The starting design is an 80-residue helical minibinder directed at a DUF2769 domain-containing protein from Methanobacterium. All structures and binding outcomes described here are computed, and none is measured experimentally.

Target sequence: MTIVDYDKKNLERCLCVKCPVQMESVCANERKLGVLDLLKNLKENDLMPEPTHIAGLYCSIGKSTCADIDTDQECQCAKCPVFKEYSLKTGYYCKLGKEEDILKNDVL

Starting binder sequence: SPEEEQERRDLETLRYFLEDPEAARRTLRAIREGRLPEAYRIALEANEALLARKIGSRSKRKSRRREFGQAFMDIVISAQ

Here is the predicted structure of the unmutated complex.
């Protein structure tokens, strides 16, 4: 239950768009805007964008490649429908990577 | 109307963060027309110019960038 599906449903529900961790990052904000534009046309069966082209669903795709996020800010993952549905436990996936990778690294 | 009131609030928010009425108007127009990357670039350039001109503290500039980012994304999301 810790493998989060990389699909349109989860991307639409992801709270990273409004997450304070991402808000000052030009890198993340530009990717969010591209994703919002893409989602207008993306159908349920269409291929998802490459992970490096989006800002969000870090719990599914791993650490953010944006260098300018601010992890001193409060993570929103505990409130996220995706976090709840997949019974995730940690948070800060944009910094730490996927739940399974966190468990291997004892970074908590 | 609710829509006209929301537009007025959005424009006021943009004027606060940009202190550039033309940039604020161009930003909101681009958002409403779905040109989101363009809207962000217009607003970001104006906000950074404002911060450079008026905010000396690195800590305060960082806080303002987060507030700007949040406000901008709120406007974009509500327009969808």
């Amino acid at each position: 239950m810790t493998i989060v599906d990389y699909d349109k449903k989860n991307l639409e529900r992801c709270l990273c768009v409004k997450c304070p961790v991402q808000m000052e990052s030009v890198c993340a904000n530009e990717r969010k805007l591209g994703v919002l534009d893409l989602l207008k046309n993306l159908k349920e069966n269409d291929l998802m964008p490459e992970p490096t082209h989006i800002a969000g669903l870090y719990c599914s795709i791993g650490k953010s490649t944006c260098a300018d996020i601010d992890t001193d800010q409060e993570c929103q993952c505990a409130k996220c429908p995706v976090f709840k549905e997949y019974s995730l436990k940690t948070g800060y996936y944009c910094k730490l990577g996927k739940e399974e990778d966190i468990l291997k690294n004892d970074v908590l | 109307s609710p829509e006209e009131e929301q537009e007025r609030r959005d424009l006021e928010t943009l004027r606060y963060f940009l202190e550039d009425p033309e940039a604020a108007r161009r930003t909101l127009r681009a958002i409403r027309e779905g040109r989101l990357p363009e809207a962000y670039r217009i607003a970001l350039e104006a906000n950074e110019a404002l911060l450079a001109r008026k905010i000396g503290s690195r800590s305060k500039r960082k806080s303002r960038r987060r507030e700007f980012g949040q406000a901008f994304m709120d406007i974009v999301i509500s327009a969808q």

The binder rests its third and fourth helices on a largely helical target surface. Binder L36, Y40, F72, M73 and V76 gather around target L33, and Y40 also hydrogen-bonds to target N29. Binder K62 and R66 form salt bridges with the acidic target loop residues E24 and D70.

## Candidate 1: P37I

P37I is predicted to improve binding. The proline in helix 3 only grazes target L33, whereas isoleucine packs against both E30 and L33. A larger hydrophobic side chain probably covers this surface better, and removing proline may also benefit the helix. This candidate becomes the template, the best design so far and the basis for further changes.

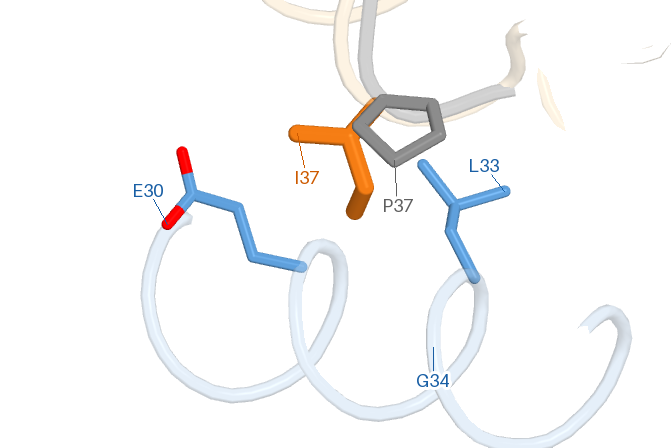
P37I beside target E30, L33 and G34, with the old side chain gray, the new one orange and target residues blue. Here and below, any dashes link polar atoms that lie close in one sampled model; the discussion ignores those that don't recur across predictions.

## Candidate 2: R65P

R65P gives a poorer predicted binder. Proline sits more closely against target E24 than arginine does, but binder K62 loses its salt bridges to target E24 and D70. Lacking a backbone amide hydrogen, proline may distort helix 4 enough to displace that lysine.

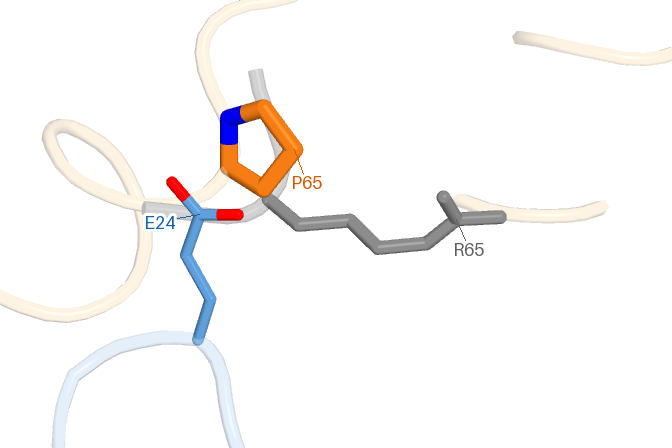
R65P next to target E24.

## Candidate 3: L36A

Binder L36A is predicted to be tolerated, without advantage. Alanine scarcely reaches target L33, which the leucine covers, and binder I37 loses contact with target E30. The packing at position 36 therefore appears dispensable, although the template keeps its leucine.

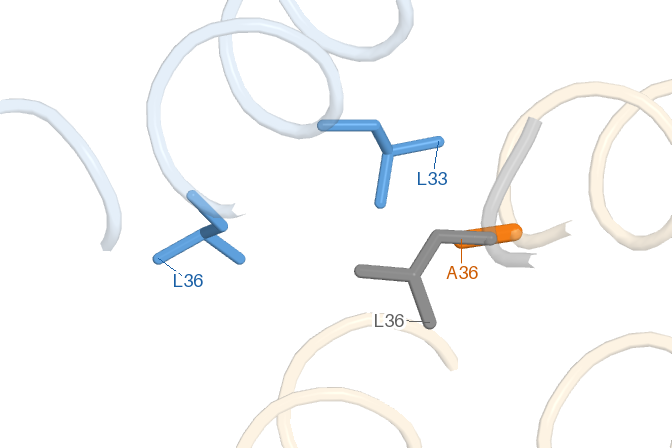
Binder L36A with target L33 and L36.

## Candidate 4: I37E+G69L+I77F

I37E+G69L+I77F brings a large predicted loss. Glutamate gives up the packing at position 37 and places a negative charge near target E30. Binder L69 presses on target M23 and E24, where glycine makes little contact, and F77 meets target V17 and L36 in place of K18. Charge repulsion and crowding are both plausible causes, but the changes cannot be separated.

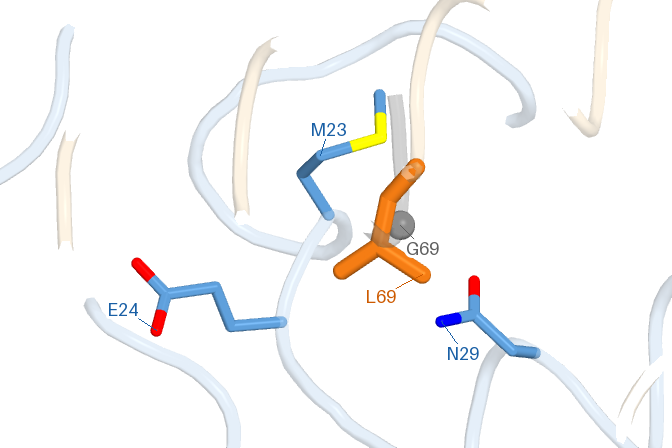
G69L among target M23, E24 and N29.

## Candidate 5: E12P+E67A+M73I

Predicted affinity is higher with E12P+E67A+M73I. Binder positions 12 and 67 have no persistent target contact before or after, and I73 lies against target K32 and L33 just as methionine does. The contacts thus leave the gain unexplained. A less flexible side chain at 73 could help, as could less negative charge opposite an acidic site. All three changes enter the template.

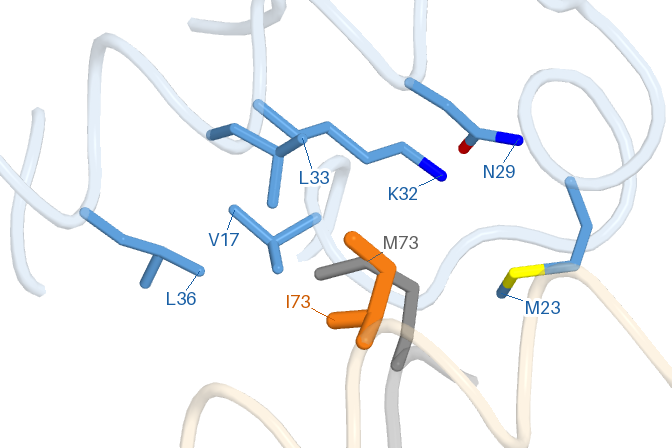
M73I and nearby target residues, including N29, K32 and L33.

## Candidate 6: R66K

R66K is predicted to impair binding. In the template, arginine lies across target M23, E24 and Q73. Lysine keeps the charge and adds a hydrogen bond to Q73, but packs against that residue alone. The reach and broad guanidinium group of arginine seem to matter beyond its charge.

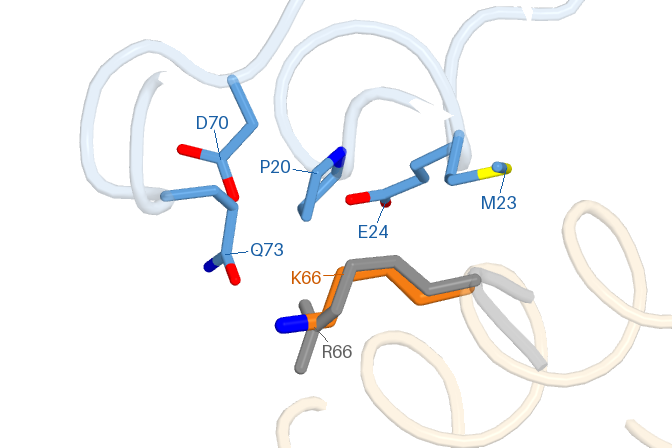
R66K with target M23, E24, D70 and Q73.

## Candidate 7: L36M+R41Y+R66Q

L36M+R41Y+R66Q is a much poorer predicted binder. Methionine preserves the contact with target L33, while Y41 replaces a salt bridge to target E30 with a hydrogen bond and packing. Binder Q66 loses target E24, and binder Q80 loses its hydrogen bond to target K40. Removing two arginines that face acidic residues is a likely cause, though neither change is tested alone.

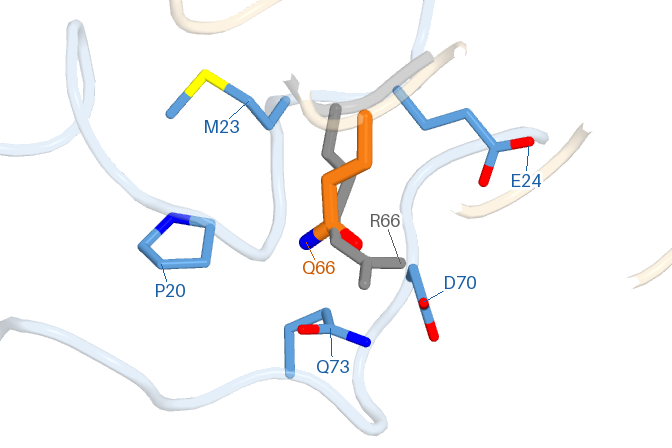
R66Q near target M23, E24, D70 and Q73.

## Candidate 8: V76I

V76I leaves predicted binding essentially unchanged. Both side chains rest on target L33, and the extra carbon finds no new partner. The change is not retained.

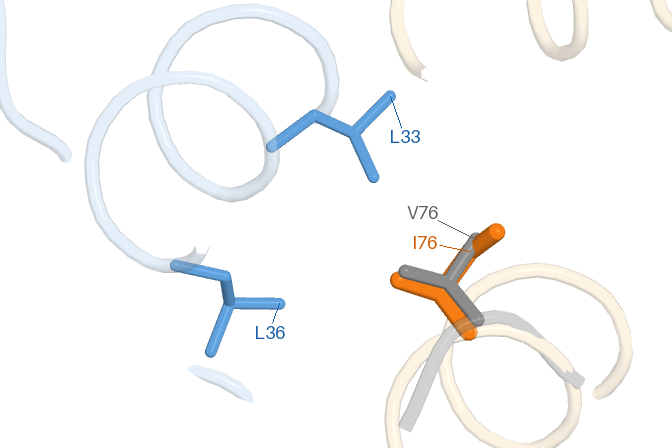
V76I facing target L33 and L36.

## Candidate 9: I37R+G69W+I77L

I37R+G69W+I77L is predicted to be severely damaging. The binder cannot be placed reliably, so its new contacts are unknown. In the template, I37 meets target E30 and L33, I77 meets target L36, and G69 lies just beside target M23 and N29. Tryptophan may not fit in the space left by glycine, consistent with candidate 4, but both candidates also alter positions 37 and 77.

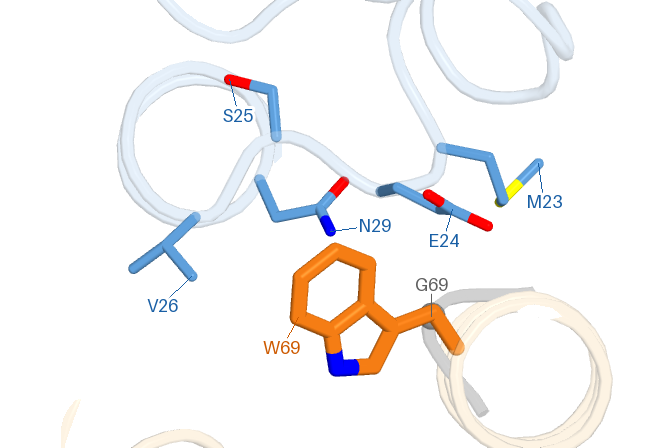
G69W with target M23, E24, V26 and N29.

## Candidate 10: R65E+I73V+D74Y

With R65E+I73V+D74Y, predicted affinity is far lower. No dependable model of the complex emerges, leaving only the template's contacts as a guide. R65E reverses a charge beside target E24, I73V shortens a side chain resting on target K32 and L33, and D74Y removes the salt-bridge partner of target K18. Any of these could contribute.

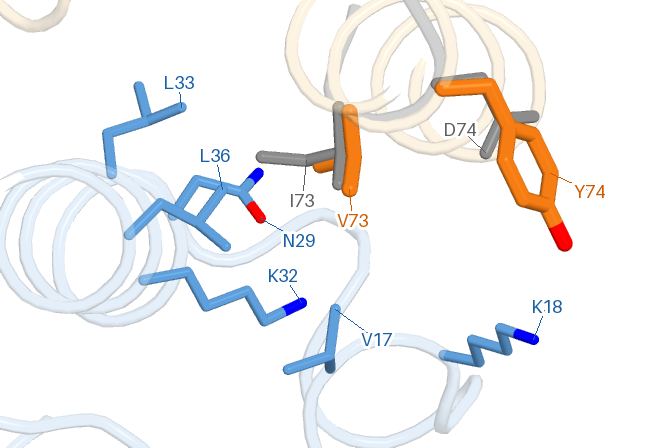
I73V and D74Y amid target residues including K18, K32 and L33.

## Candidate 11: D74E

D74E is predicted to be neutral. Aspartate forms a salt bridge with target K18, whereas the longer glutamate holds no lasting target contact. That bridge apparently contributes little, as is common for charge pairs that compete with water. The template keeps D74.

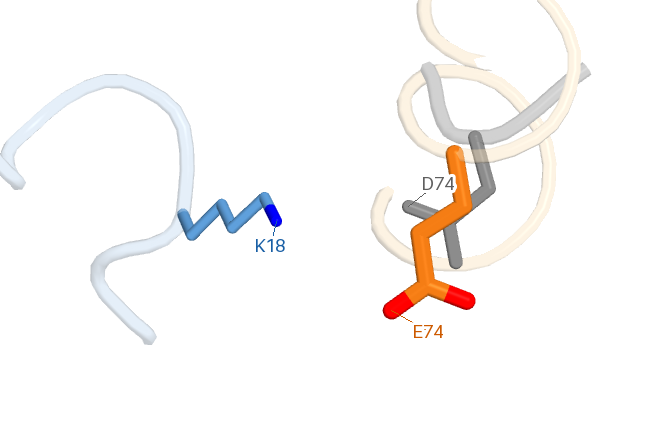
D74E opposite target K18.

## Candidate 12: I37H+K62A+R65K

I37H+K62A+R65K produces a predicted loss. Histidine keeps target L33 but not E30, alanine forfeits the salt bridges to target E24 and D70, and K65 still lies against E24. Binder R66 gains a bridge to E24, but binder R41 loses its bridge to E30, and binder I73 and V76 come away from L33. With both the charged and hydrophobic patches disturbed, no single change can be blamed.

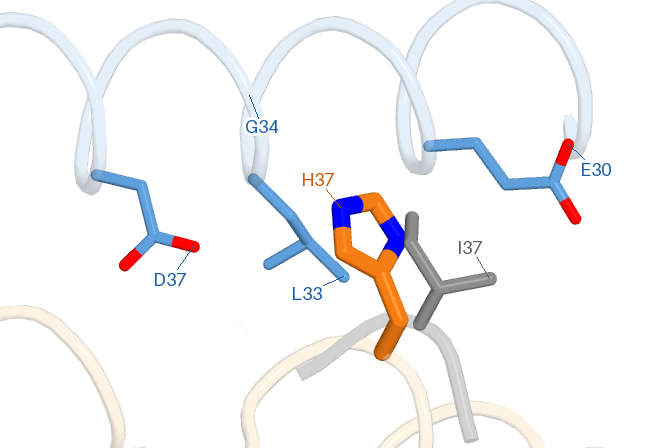
I37H beside target E30, L33, G34 and D37.

## Candidate 13: R65G

R65G lowers predicted affinity. Arginine packs against target E24, while glycine only brushes target M23 and E24. Since proline is also unfavorable here despite contacting E24, the shared cause may be a less stable helix 4, the loss of positive charge, or both.

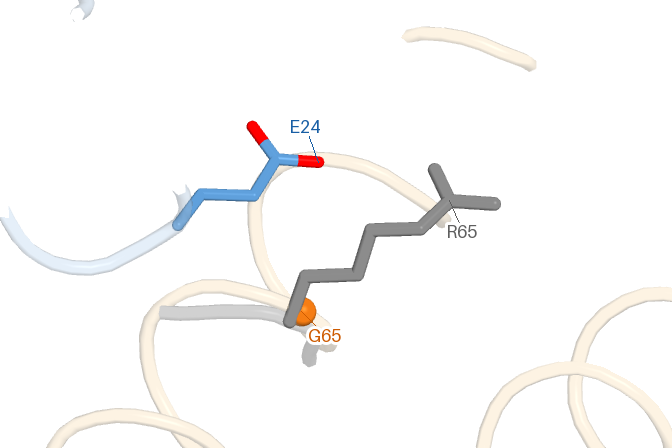
R65G alongside target E24.

## Candidate 14: V76A

V76A is predicted to be advantageous. Valine packs against target L33, whereas alanine makes only glancing contact with target L33 and L36. Binder I73 now reaches target N29, and binder Q80 trades its hydrogen bond to target K40 for packing against target L36, although binder I37 loses L33. Because isoleucine is tolerated at 76, relief of a simple clash seems less likely than a favorable resettling of helix 4. V76A joins the template.

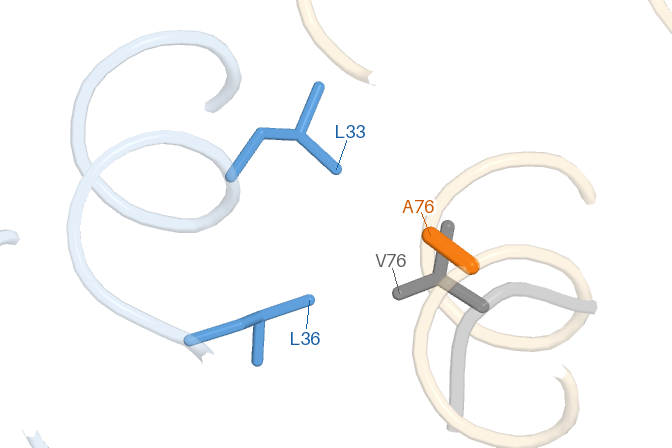
V76A with target L33 and L36.

## Candidate 15: E19G+I37L+I73M

E19G+I37L+I73M is predicted to impair binding sharply. Binder loop position 19 stays clear of the target, and L37 adds target L33 to the E30 contact. Binder M73 loses target N29, while binder Q80 returns from target L36 to K40, undoing contacts that arrive with V76A. A salt bridge gained between binder R66 and target D70 does not compensate. The methionine is a plausible cause, but the other changes may share responsibility.

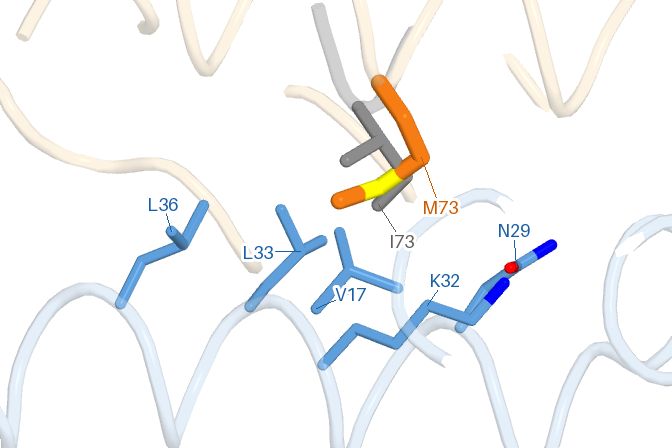
I73M near target V17, N29, K32, L33 and L36.

## Candidate 16: I37R

I37R alone makes a poorer predicted binder. Isoleucine packs against target E30, whereas arginine merely skims target E30, L33 and G34 and forms no salt bridge. Close packing appears more useful here than a complementary charge.

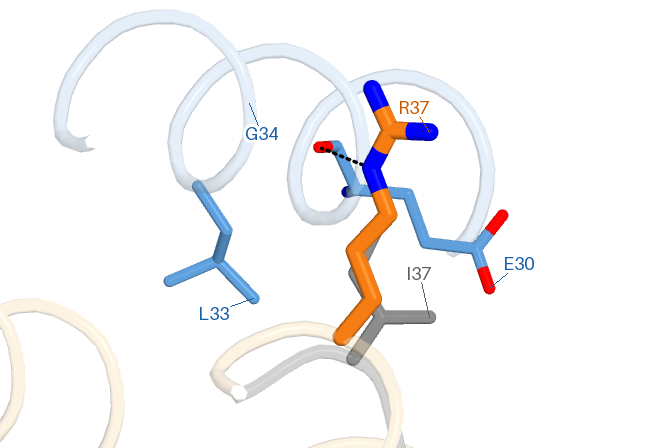
I37R over target E30, L33 and G34.

## Candidate 17: K54R+K62R+I73M

A large predicted loss follows K54R+K62R+I73M. Binder position 54 makes no sustained target contact, and R62 preserves the salt bridges to target E24 and D70. As in candidate 15, binder M73 loses target N29, and binder Q80 shifts from target L36 to K40. The recurrence points toward I73M without isolating it.

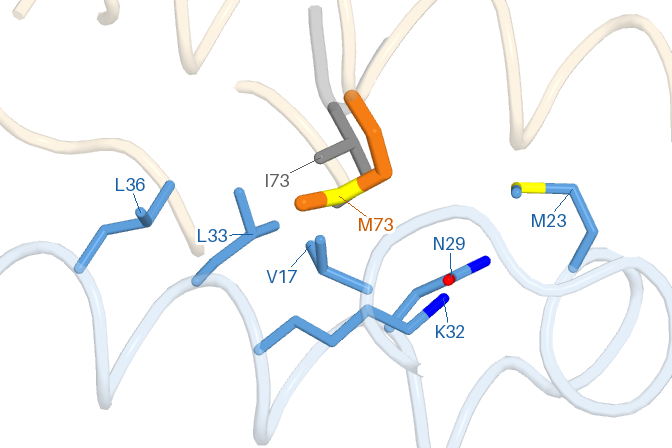
I73M and its target neighbors, including M23, N29, K32 and L33.

## Candidate 18: I77T

I77T has little predicted effect on binding. Isoleucine rests on target L36, which the smaller, more polar threonine hardly reaches, so this contact seems to add little. The template is unchanged.

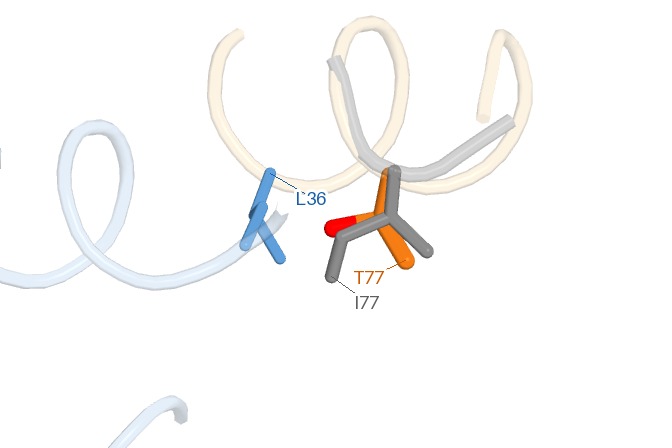
I77T next to target L36.

## Final design

The best design is candidate 14, which carries E12P+P37I+E67A+M73I+V76A. It is a far better predicted binder than the starting design, and its interface is modelled with confidence.

Final binder sequence: SPEEEQERRDLPTLRYFLEDPEAARRTLRAIREGRLIEAYRIALEANEALLARKIGSRSKRKSRRRAFGQAFIDIAISAQ

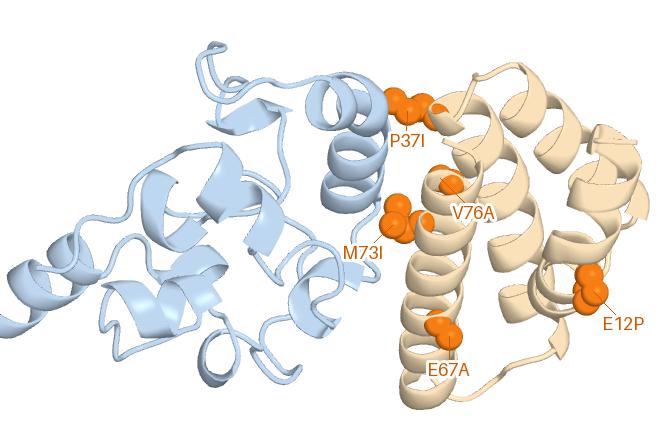
The final complex, with the target pale blue, the binder pale orange and side chains that differ from the start as orange spheres.

## What the target favors

Along the target helix bearing N29, E30, K32 and L33, the predictions favor close hydrophobic packing. Isoleucine at binder position 37 outperforms proline and arginine. Isoleucine also appears preferable to methionine at 73, though only combined changes support this, and alanine is preferred at 76. Binder Y40, L44 and F72 contact this helix too, but are never varied.

Around target E24 and D70, the predictions favor basic binder residues: lysine at 62, arginine at 65, and arginine rather than lysine at 66. Binder R41 similarly pairs with target E30. Binder positions 36, 74 and 77 are more forgiving, each tolerating a weakened contact.

The predictions argue against proline or glycine at binder position 65. Less certainly, because the evidence comes from combined changes, they also disfavor bulky replacements for binder G69, acidic side chains facing target E24 or E30, and removal of the positive charges opposite those residues.